# A minibinder against a gammaproteobacterial phage tail protein

Target, a phage tail protein from Gammaproteobacteria: MGVLTQGTETWVKHGSPAVLTKIECITELSVGDDSVTEIETTCMEERESSTSEYGLVKPGEGSLKINTDPENETHVIILDLAQNKAKVEVFVGWSDGTAEPTLNGDIVTVPQGRSWTQFQAQLRKGPPIFDKDSLVNHTIPMKRQTPAFDTLKKQGTA

Starting binder, 69 residues: NSEADYTPEQREQAALARRLYREAGMSEAEVEEEIAWGFLSLFNMFQQLQDQDPDLTFEEFMRQVIAAQ

Modelled complex:
């Protein structure tokens, strides 16, 4: 059975000394298209038809989207980071667990009872969007500086 | 930035990371900034990945990281 995207939680490590901030109320999250490699893996019978692509994964630009709440401290923080084009680390906890990461010094430790996707990225800020019949929102592109690394929950851990 | 607190393994792998960044064309100042900002985090990520893929080396991991930049 798959893992629902509802219940995904995202933390950002930023600053010096490091601070770990959970970004609340993300409405859309994309880590970028590393699935090019996984799409090719699912088509393994295609035999070497794209051998030059198998040797290198091209990370895409990801993004996170918020319905911008000026009273939400985590929205203010992520927009400020994006405005400054900050380099950050992103930790995406899948919905197959609820444990939270911890910060010790500059190092974030993710718990093993949950699946995680983690990467480093440089942020930038998109302009606010004023669509009809909608909430003001921002999309914050994340130009990945590493692949999106997945660490899967071990089978049998509830 | 406390390299004084690195384990011997961390120091060895930081030297490897510096070499790889230099091979990729980074200036000495850029290399030191990148190491200070992100080396321990990258090494921690590597160790987590190695738990699931014991054949992964830090050199292979770092080459993937640098290729992504």
């Amino acid at each position: 059975m798959g893992v629902l995207t509802q219940g995904t939680e995202t933390w950002v490590k930023h600053g010096s000394p490091a601070v770990l901030t959970k970004i609340e109320c993300i409405t859309e999250l994309s880590v970028g298209d590393d699935s090019v490699t996984e799409i090719e893996t699912t088509c393994m019978e295609e035999r070497e038809s794209s051998t030059s692509e198998y040797g290198l994964v091209k990370p895409g630009e990801g993004s996170l989207k918020i319905n911008t709440d000026p009273e939400n401290e985590t929205h203010v923080i992520i927009l400020d980071l994006a405005q400054n084009k900050a380099k950050v680390e992103v930790f995406v906890g899948w919905s197959d667990g609820t444990a939270e990461p911890t910060l010790n010094g500059d190092i974030v430790t993710v718990p093993q009872g949950r699946s995680w996707t983690q990467f480093q990225a440089q942020l930038r800020k998109g302009p606010p969007i004023f669509d009809k019949d909608s909430l003001v929102n921002h999309t914050i592109p994340m130009k990945r500086q590493t692949p999106a690394f997945d660490t899967l929950k071990k089978q049998g851990t509830a | 930035n406390s390299e004084a607190d690195y384990t011997p393994e961390q120091r060895e792998q930081a030297a490897l990371a510096r070499r790889l960044y230099r091979e990729a064309g980074m200036s000495e100042a850029e290399v030191e900034e990148e190491i200070a900002w992100g080396f321990l985090s990258l090494f921690n990520m590597f160790q987590q990945l190695q738990d699931q893929d014991p054949d992964l080396t830090f050199e292979e991991f770092m080459r993937q990281v640098i290729a992504a930049q």

The site consists of target strand residues, including K13, K87, E89, I107, Q120, F149 and T151, and a loop carrying Q145, T146 and P147. Binder helix 2 lies across the strands, while helix 3 meets F149 and the loop. All structures and binding outcomes here come from computation, not measurement.

Each variant is compared with its parent, the best design up to that point. Changes always refer to binder residues.

## Helix 2 and the target strands

L42F and L49F in helix 2, with Q69N at the C-terminus, make predicted binding far weaker. In the parent, L42 rests on target Q120, L49 on F149 and Q69 on Q145. The variant has no reliable bound structure. The aromatic rings may crowd spaces that fit leucine, but no single change can be blamed.

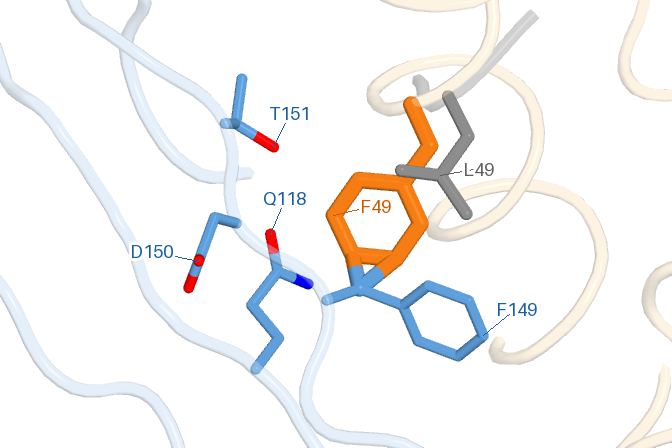
L49F beside target Q118, F149 and T151, with the old side chain gray, the new one orange and target residues blue. The close-ups each come from a single predicted structure, whose polar contacts are dashed; only those that persist from model to model count as bonds in the text.

With N44T, D51E and Q52L, all in helix 2, predicted binding is stronger. T44 stays against target I107 but loses the hydrogen bond to the V108 backbone. Aspartate 51 had no steady partner, whereas the longer glutamate hydrogen-bonds to target T109. L52 gives up a bond to the target L152 backbone and packs against V110 as well as T151. The binder also shifts, bringing M45 onto target E89 and Q118 and breaking the salt bridge from E34 to target K87. The credit cannot be divided, and all three changes carry forward.

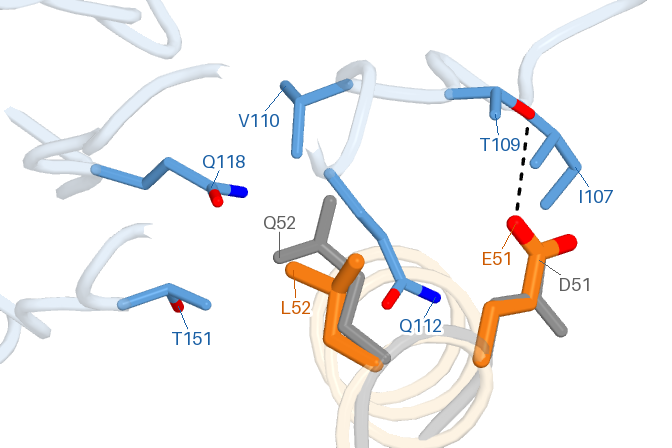
Q52L and D51E near target T109, V110 and T151, with the old binder laid onto the new pose.

Combining S41W in helix 2 with Q64R in helix 3 gives far weaker predicted binding. The parent's S41 sits close enough to target Q120 to bond through its backbone, and Q64 lies against F149. The variant cannot be placed with confidence, possibly because tryptophan is too large for so close an approach.

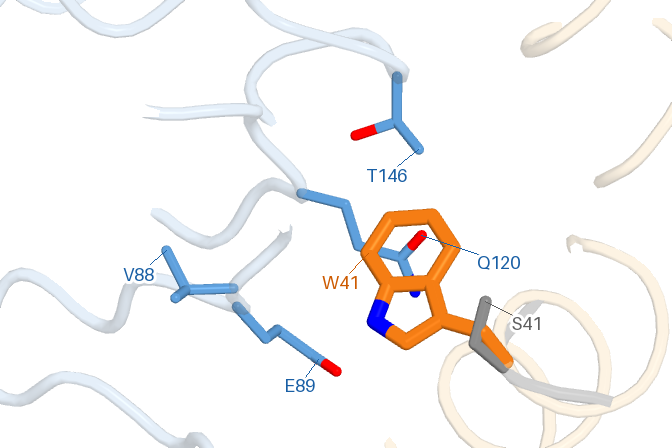
S41W near target V88, E89 and Q120, with the variant laid onto the parent's pose.

Predicted binding is much weaker for T44Q with E51D, and no dependable pose emerges. Shortening residue 51 probably costs the hydrogen bond to target T109, while a longer residue 44 may fit poorly against I107. The starting design binds in the model with D51, so that change alone seems an incomplete explanation.

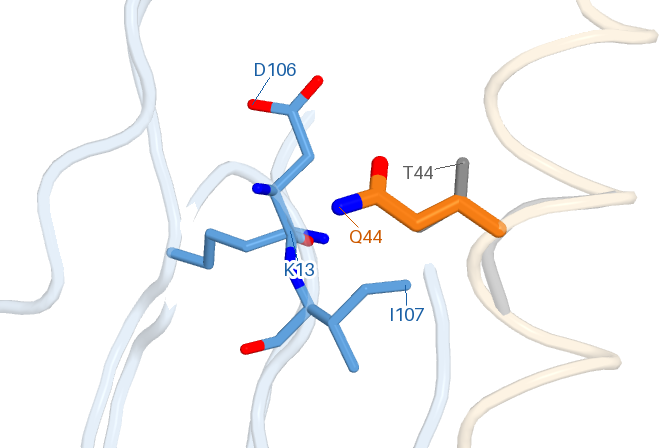
T44Q near target K13, D106 and I107, with the variant laid onto the parent's pose.

## Helices 2 and 3 around target F149

S41D, M45L and A68M together leave predicted binding far weaker, with the pose unresolved. The parent's M45 is central, touching target E89, Q118, F119, Q120, T146 and F149, and branched leucine may not follow that surface as flexible methionine does. Aspartate 41 could be repelled by target E89. In helix 3, methionine adds bulk where A68 meets target P147.

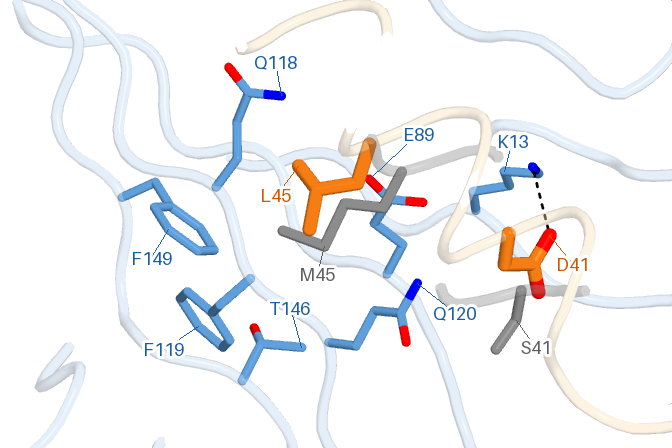
M45L and S41D among target K13, E89, Q118, Q120 and F149.

For L52N, F61Y and A67E, predicted binding is far weaker. L52 had covered target V110 and T151, F61 had packed against F149, and A67 had only grazed target V57. No trustworthy complex is obtained. Each replacement is more polar, so poorer nonpolar packing is a plausible cause.

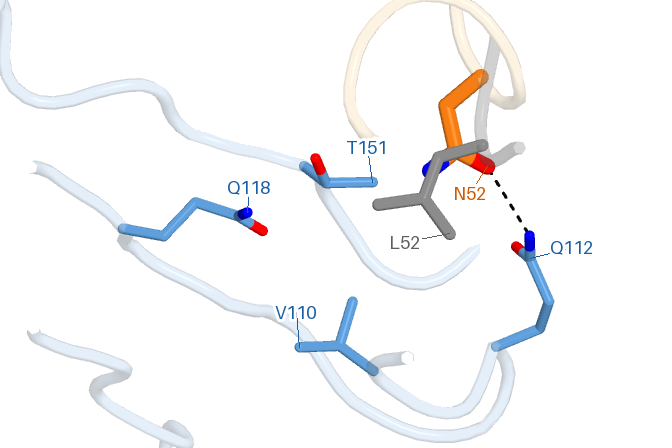
L52N beside target V110, Q112, Q118 and T151.

## Helix 2 along target I107 to V110

The variant with M26R, T44N and Q47K has weaker predicted binding. Loop residue 26 has no steady target contact in either form. N44 lies on target I107 as threonine did, and K47 loses glutamine's faint contact there. Elsewhere, binder Q48 loses hydrogen bonds to target K13 and E89, and E51 loses its bond to T109. These indirect losses may outweigh new contacts from L42 to target Q120 and from Q69 to Q145.

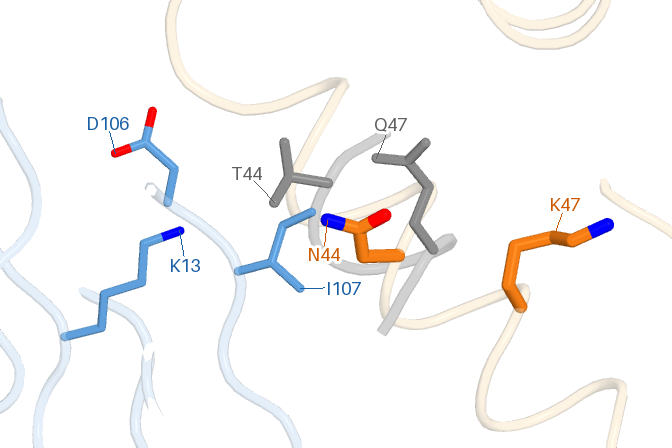
T44N and Q47K near target K13, D106 and I107.

## The center of helix 2 and its neighbors

M45Y, F61V and Q69F yield much weaker predicted binding and no credible pose. A rigid tyrosine may not fit the space that M45 fills between target E89 and F149, and valine offers less surface to F149 than phenylalanine does. Q69 had only brushed the target near P59 and Q145.

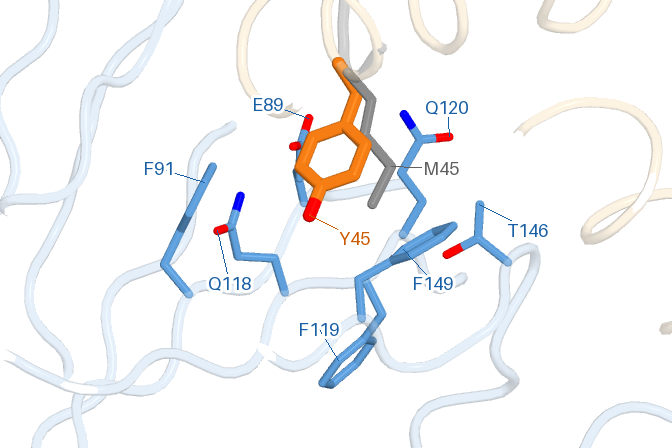
M45Y among target E89, Q118, Q120 and F149, with the variant laid onto the parent's pose.

Predicted binding is stronger with T44N, Q48E and L52Q. The parent's Q48 bonded to target K13, E89 and the V108 backbone; in a shifted pose, E48 bonds to Q118 and the V110 backbone. N44 and Q52, both starting residues, recover their bonds to the backbones of target V108 and L152. Binder S41 regains its bond to target K13, while M45 leaves E89 and F119. Since T44N also appeared in a variant with weaker predicted binding, its value is uncertain. This variant becomes the parent, differing from the start only by Q48E and D51E.

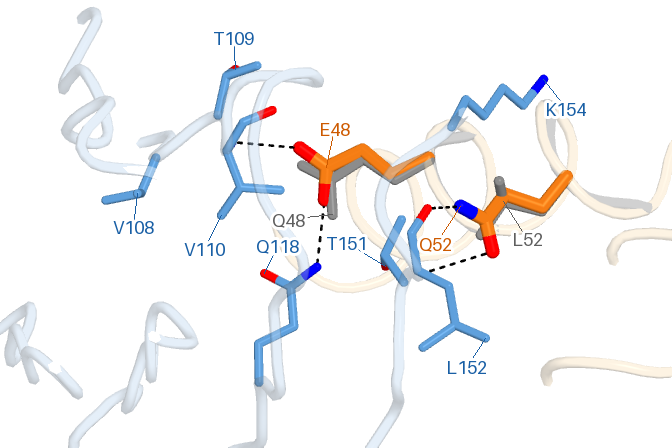
Q48E and L52Q near target V108, V110, Q118, T151 and L152, with the old binder laid onto the new pose.

Pairing S41I with Q52K results in weaker predicted binding. Isoleucine lacks the hydroxyl that bonded to target K13 and E89, and makes a backbone bond to Q120 instead. K52 keeps contact with target T151 but trades L152 for V110. The binder moves, giving M45 more contact while W37 and L42 leave target Q120 and L40 leaves I107. Loss of the small polar residue at 41 may contribute.

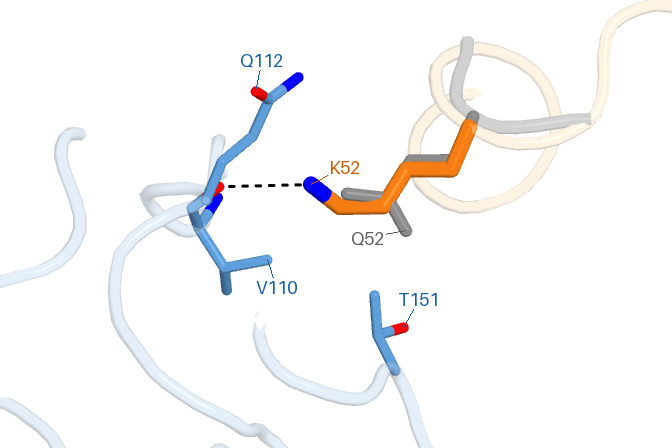
Q52K beside target V110, Q112 and T151, with the old binder laid onto the new pose.

## Binder positions facing target Q118 and Q120

L42F, E48K and F61T make predicted binding far weaker, leaving the binder's placement uncertain. They enlarge the residue against target Q120, reverse the charge beside Q118 and remove the ring that packs on F149. Lysine cannot accept hydrogen bonds as E48 does, but any of the three changes could be responsible.

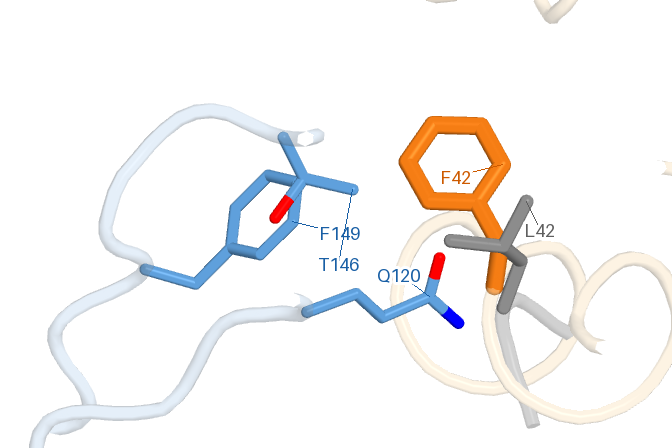
L42F near target Q120, T146 and F149.

When L42F and E48K are combined with Q69E, predicted binding is again far weaker and no reliable pose is found. F61 is intact, so its loss is not required for such a drop. Suspicion falls on the shared pair, although Q69E also alters a residue that bonded to the target Q145 backbone.

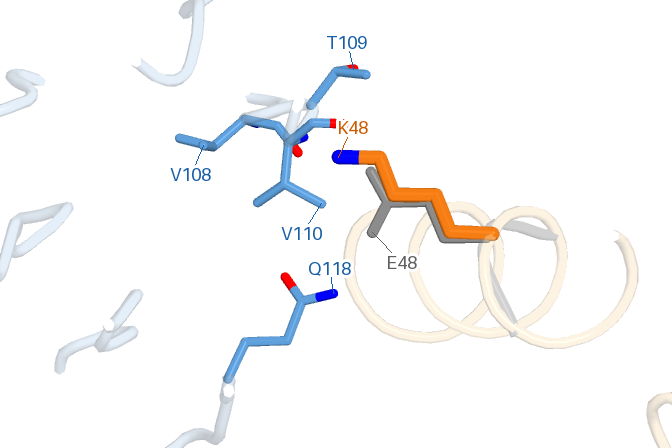
E48K near target V108, V110 and Q118, with the variant laid onto the parent's pose.

Much weaker predicted binding also follows L42W, E48M and A67N, again without a well-defined complex. Tryptophan adds still more bulk at target Q120, and methionine cannot reproduce glutamate's bonds to Q118 and the V110 backbone. Binder A67 had only marginal contact with the target.

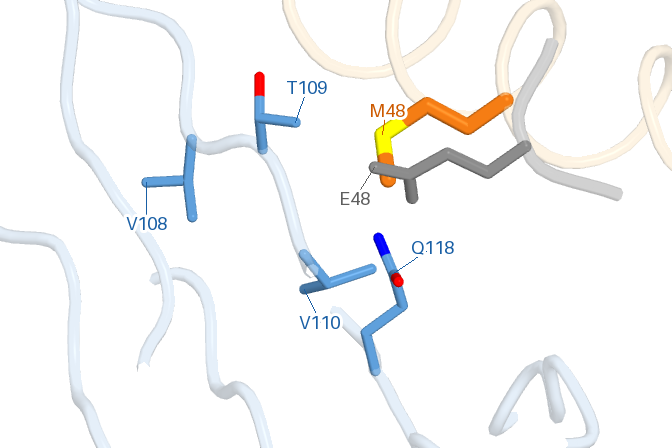
E48M beside target V108, V110 and Q118.

With L42N and E48Q, predicted binding is far weaker, although a pose is retained. N42 replaces packing on target Q120 with a hydrogen bond. Q48 still bonds to target Q118 but loses the V110 backbone, and binder L40 leaves I107. Bulk therefore cannot explain every result at position 42. Leucine's nonpolar shape, glutamate's charge or both may matter.

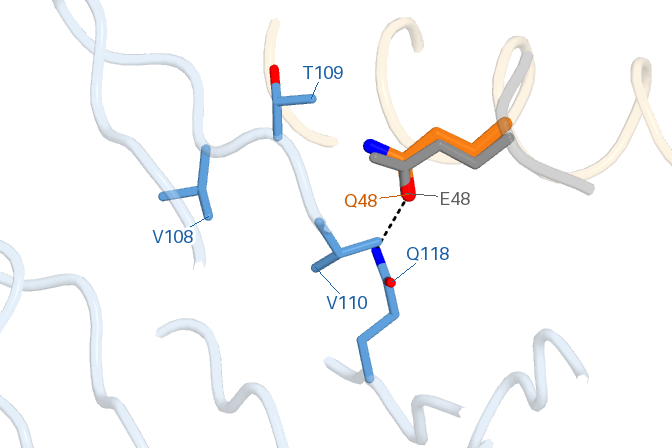
E48Q beside target V108, V110 and Q118.

M45Q with Q69N gives far weaker predicted binding, and the binder has no convincing pose. In this parent, M45 packs on target Q118 and Q69 bonds to the Q145 backbone. Glutamine makes a central position polar, while the shorter asparagine may not reach the target loop.

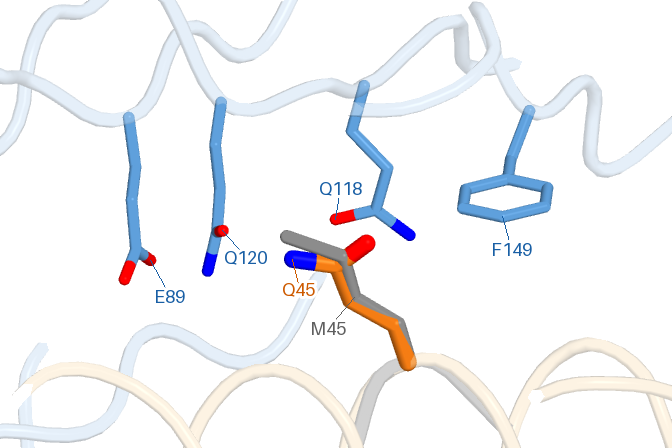
M45Q near target E89, Q118, Q120 and F149, with the variant laid onto the parent's pose.

## The side of helix 2 near target D106 and I107

For L40F and Q47K, predicted binding is stronger. Leucine 40 lay on target I107, whereas the larger phenylalanine packs against D106. K47 only brushes I107, where glutamine had no steady contact. The pose shifts, so binder S41 exchanges target K13 and E89 for K87 and Q120, and W37 leaves Q120. L40F is the likelier contributor, given the little contact K47 makes, but it is not tested alone. Both changes are kept.

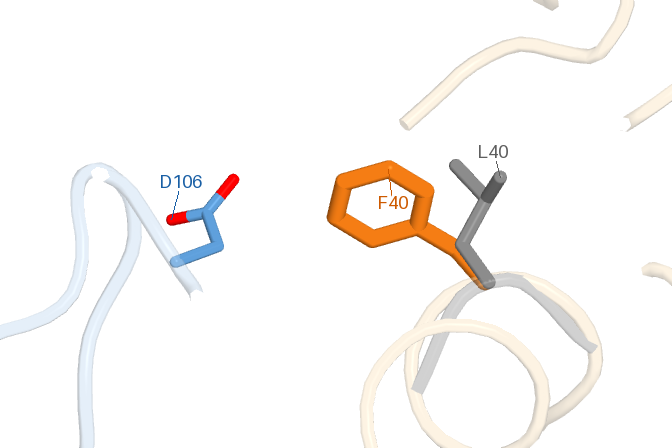
L40F beside target D106, with the old binder laid onto the new pose.

## The resulting interface

The last variant is the best overall: NSEADYTPEQREQAALARRLYREAGMSEAEVEEEIAWGFFSLFNMFKELQEQDPDLTFEEFMRQVIAAQ

It carries L40F, Q47K, Q48E and D51E, has a confidently modelled interface, and shows far stronger predicted binding than the start. Its E48 forms a salt bridge with target K13, bonds to Q118 and the V108 backbone, and packs on F91 and I107, despite lying near the like-charged E89.

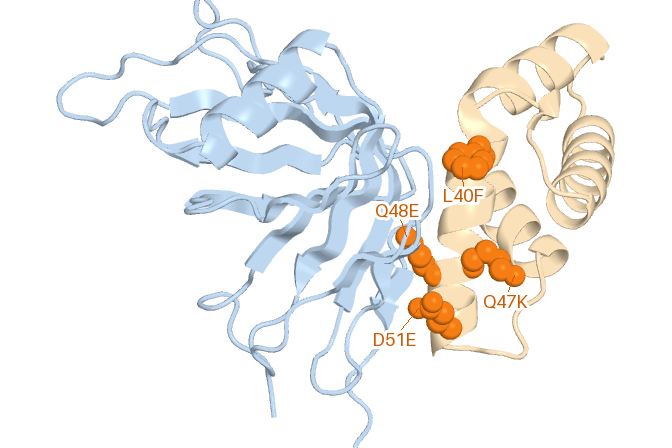
The final complex, with the target pale blue, the binder pale orange and side chains that differ from the start as orange spheres.

## What the target favors

The predictions favor a nonpolar center with precisely placed polar neighbors, although changes made in groups leave individual preferences inferred. Flexible methionine at binder position 45 spans target E89, Q118 to Q120, T146 and F149. Binder L49 and F61 also cover F149, and V65 and the small A68 fit against target T146 and P147.

Around this center, the favored binder residues are serine at 41 for target K87 and Q120, glutamate at 48 for K13 and Q118, and glutamate at 51 to reach T109. Aromatic W37 and F40 lie on target K87 and D106. Asparagine or threonine at 44 suits target I107, and glutamine or leucine at 52 suits V110 and T151.

The predictions argue against bulky or acidic residues at 41, a positive or nonpolar residue in place of E48, and replacement of M45 or F61. They also favor keeping L42, even though it has no steady target contact in the final pose.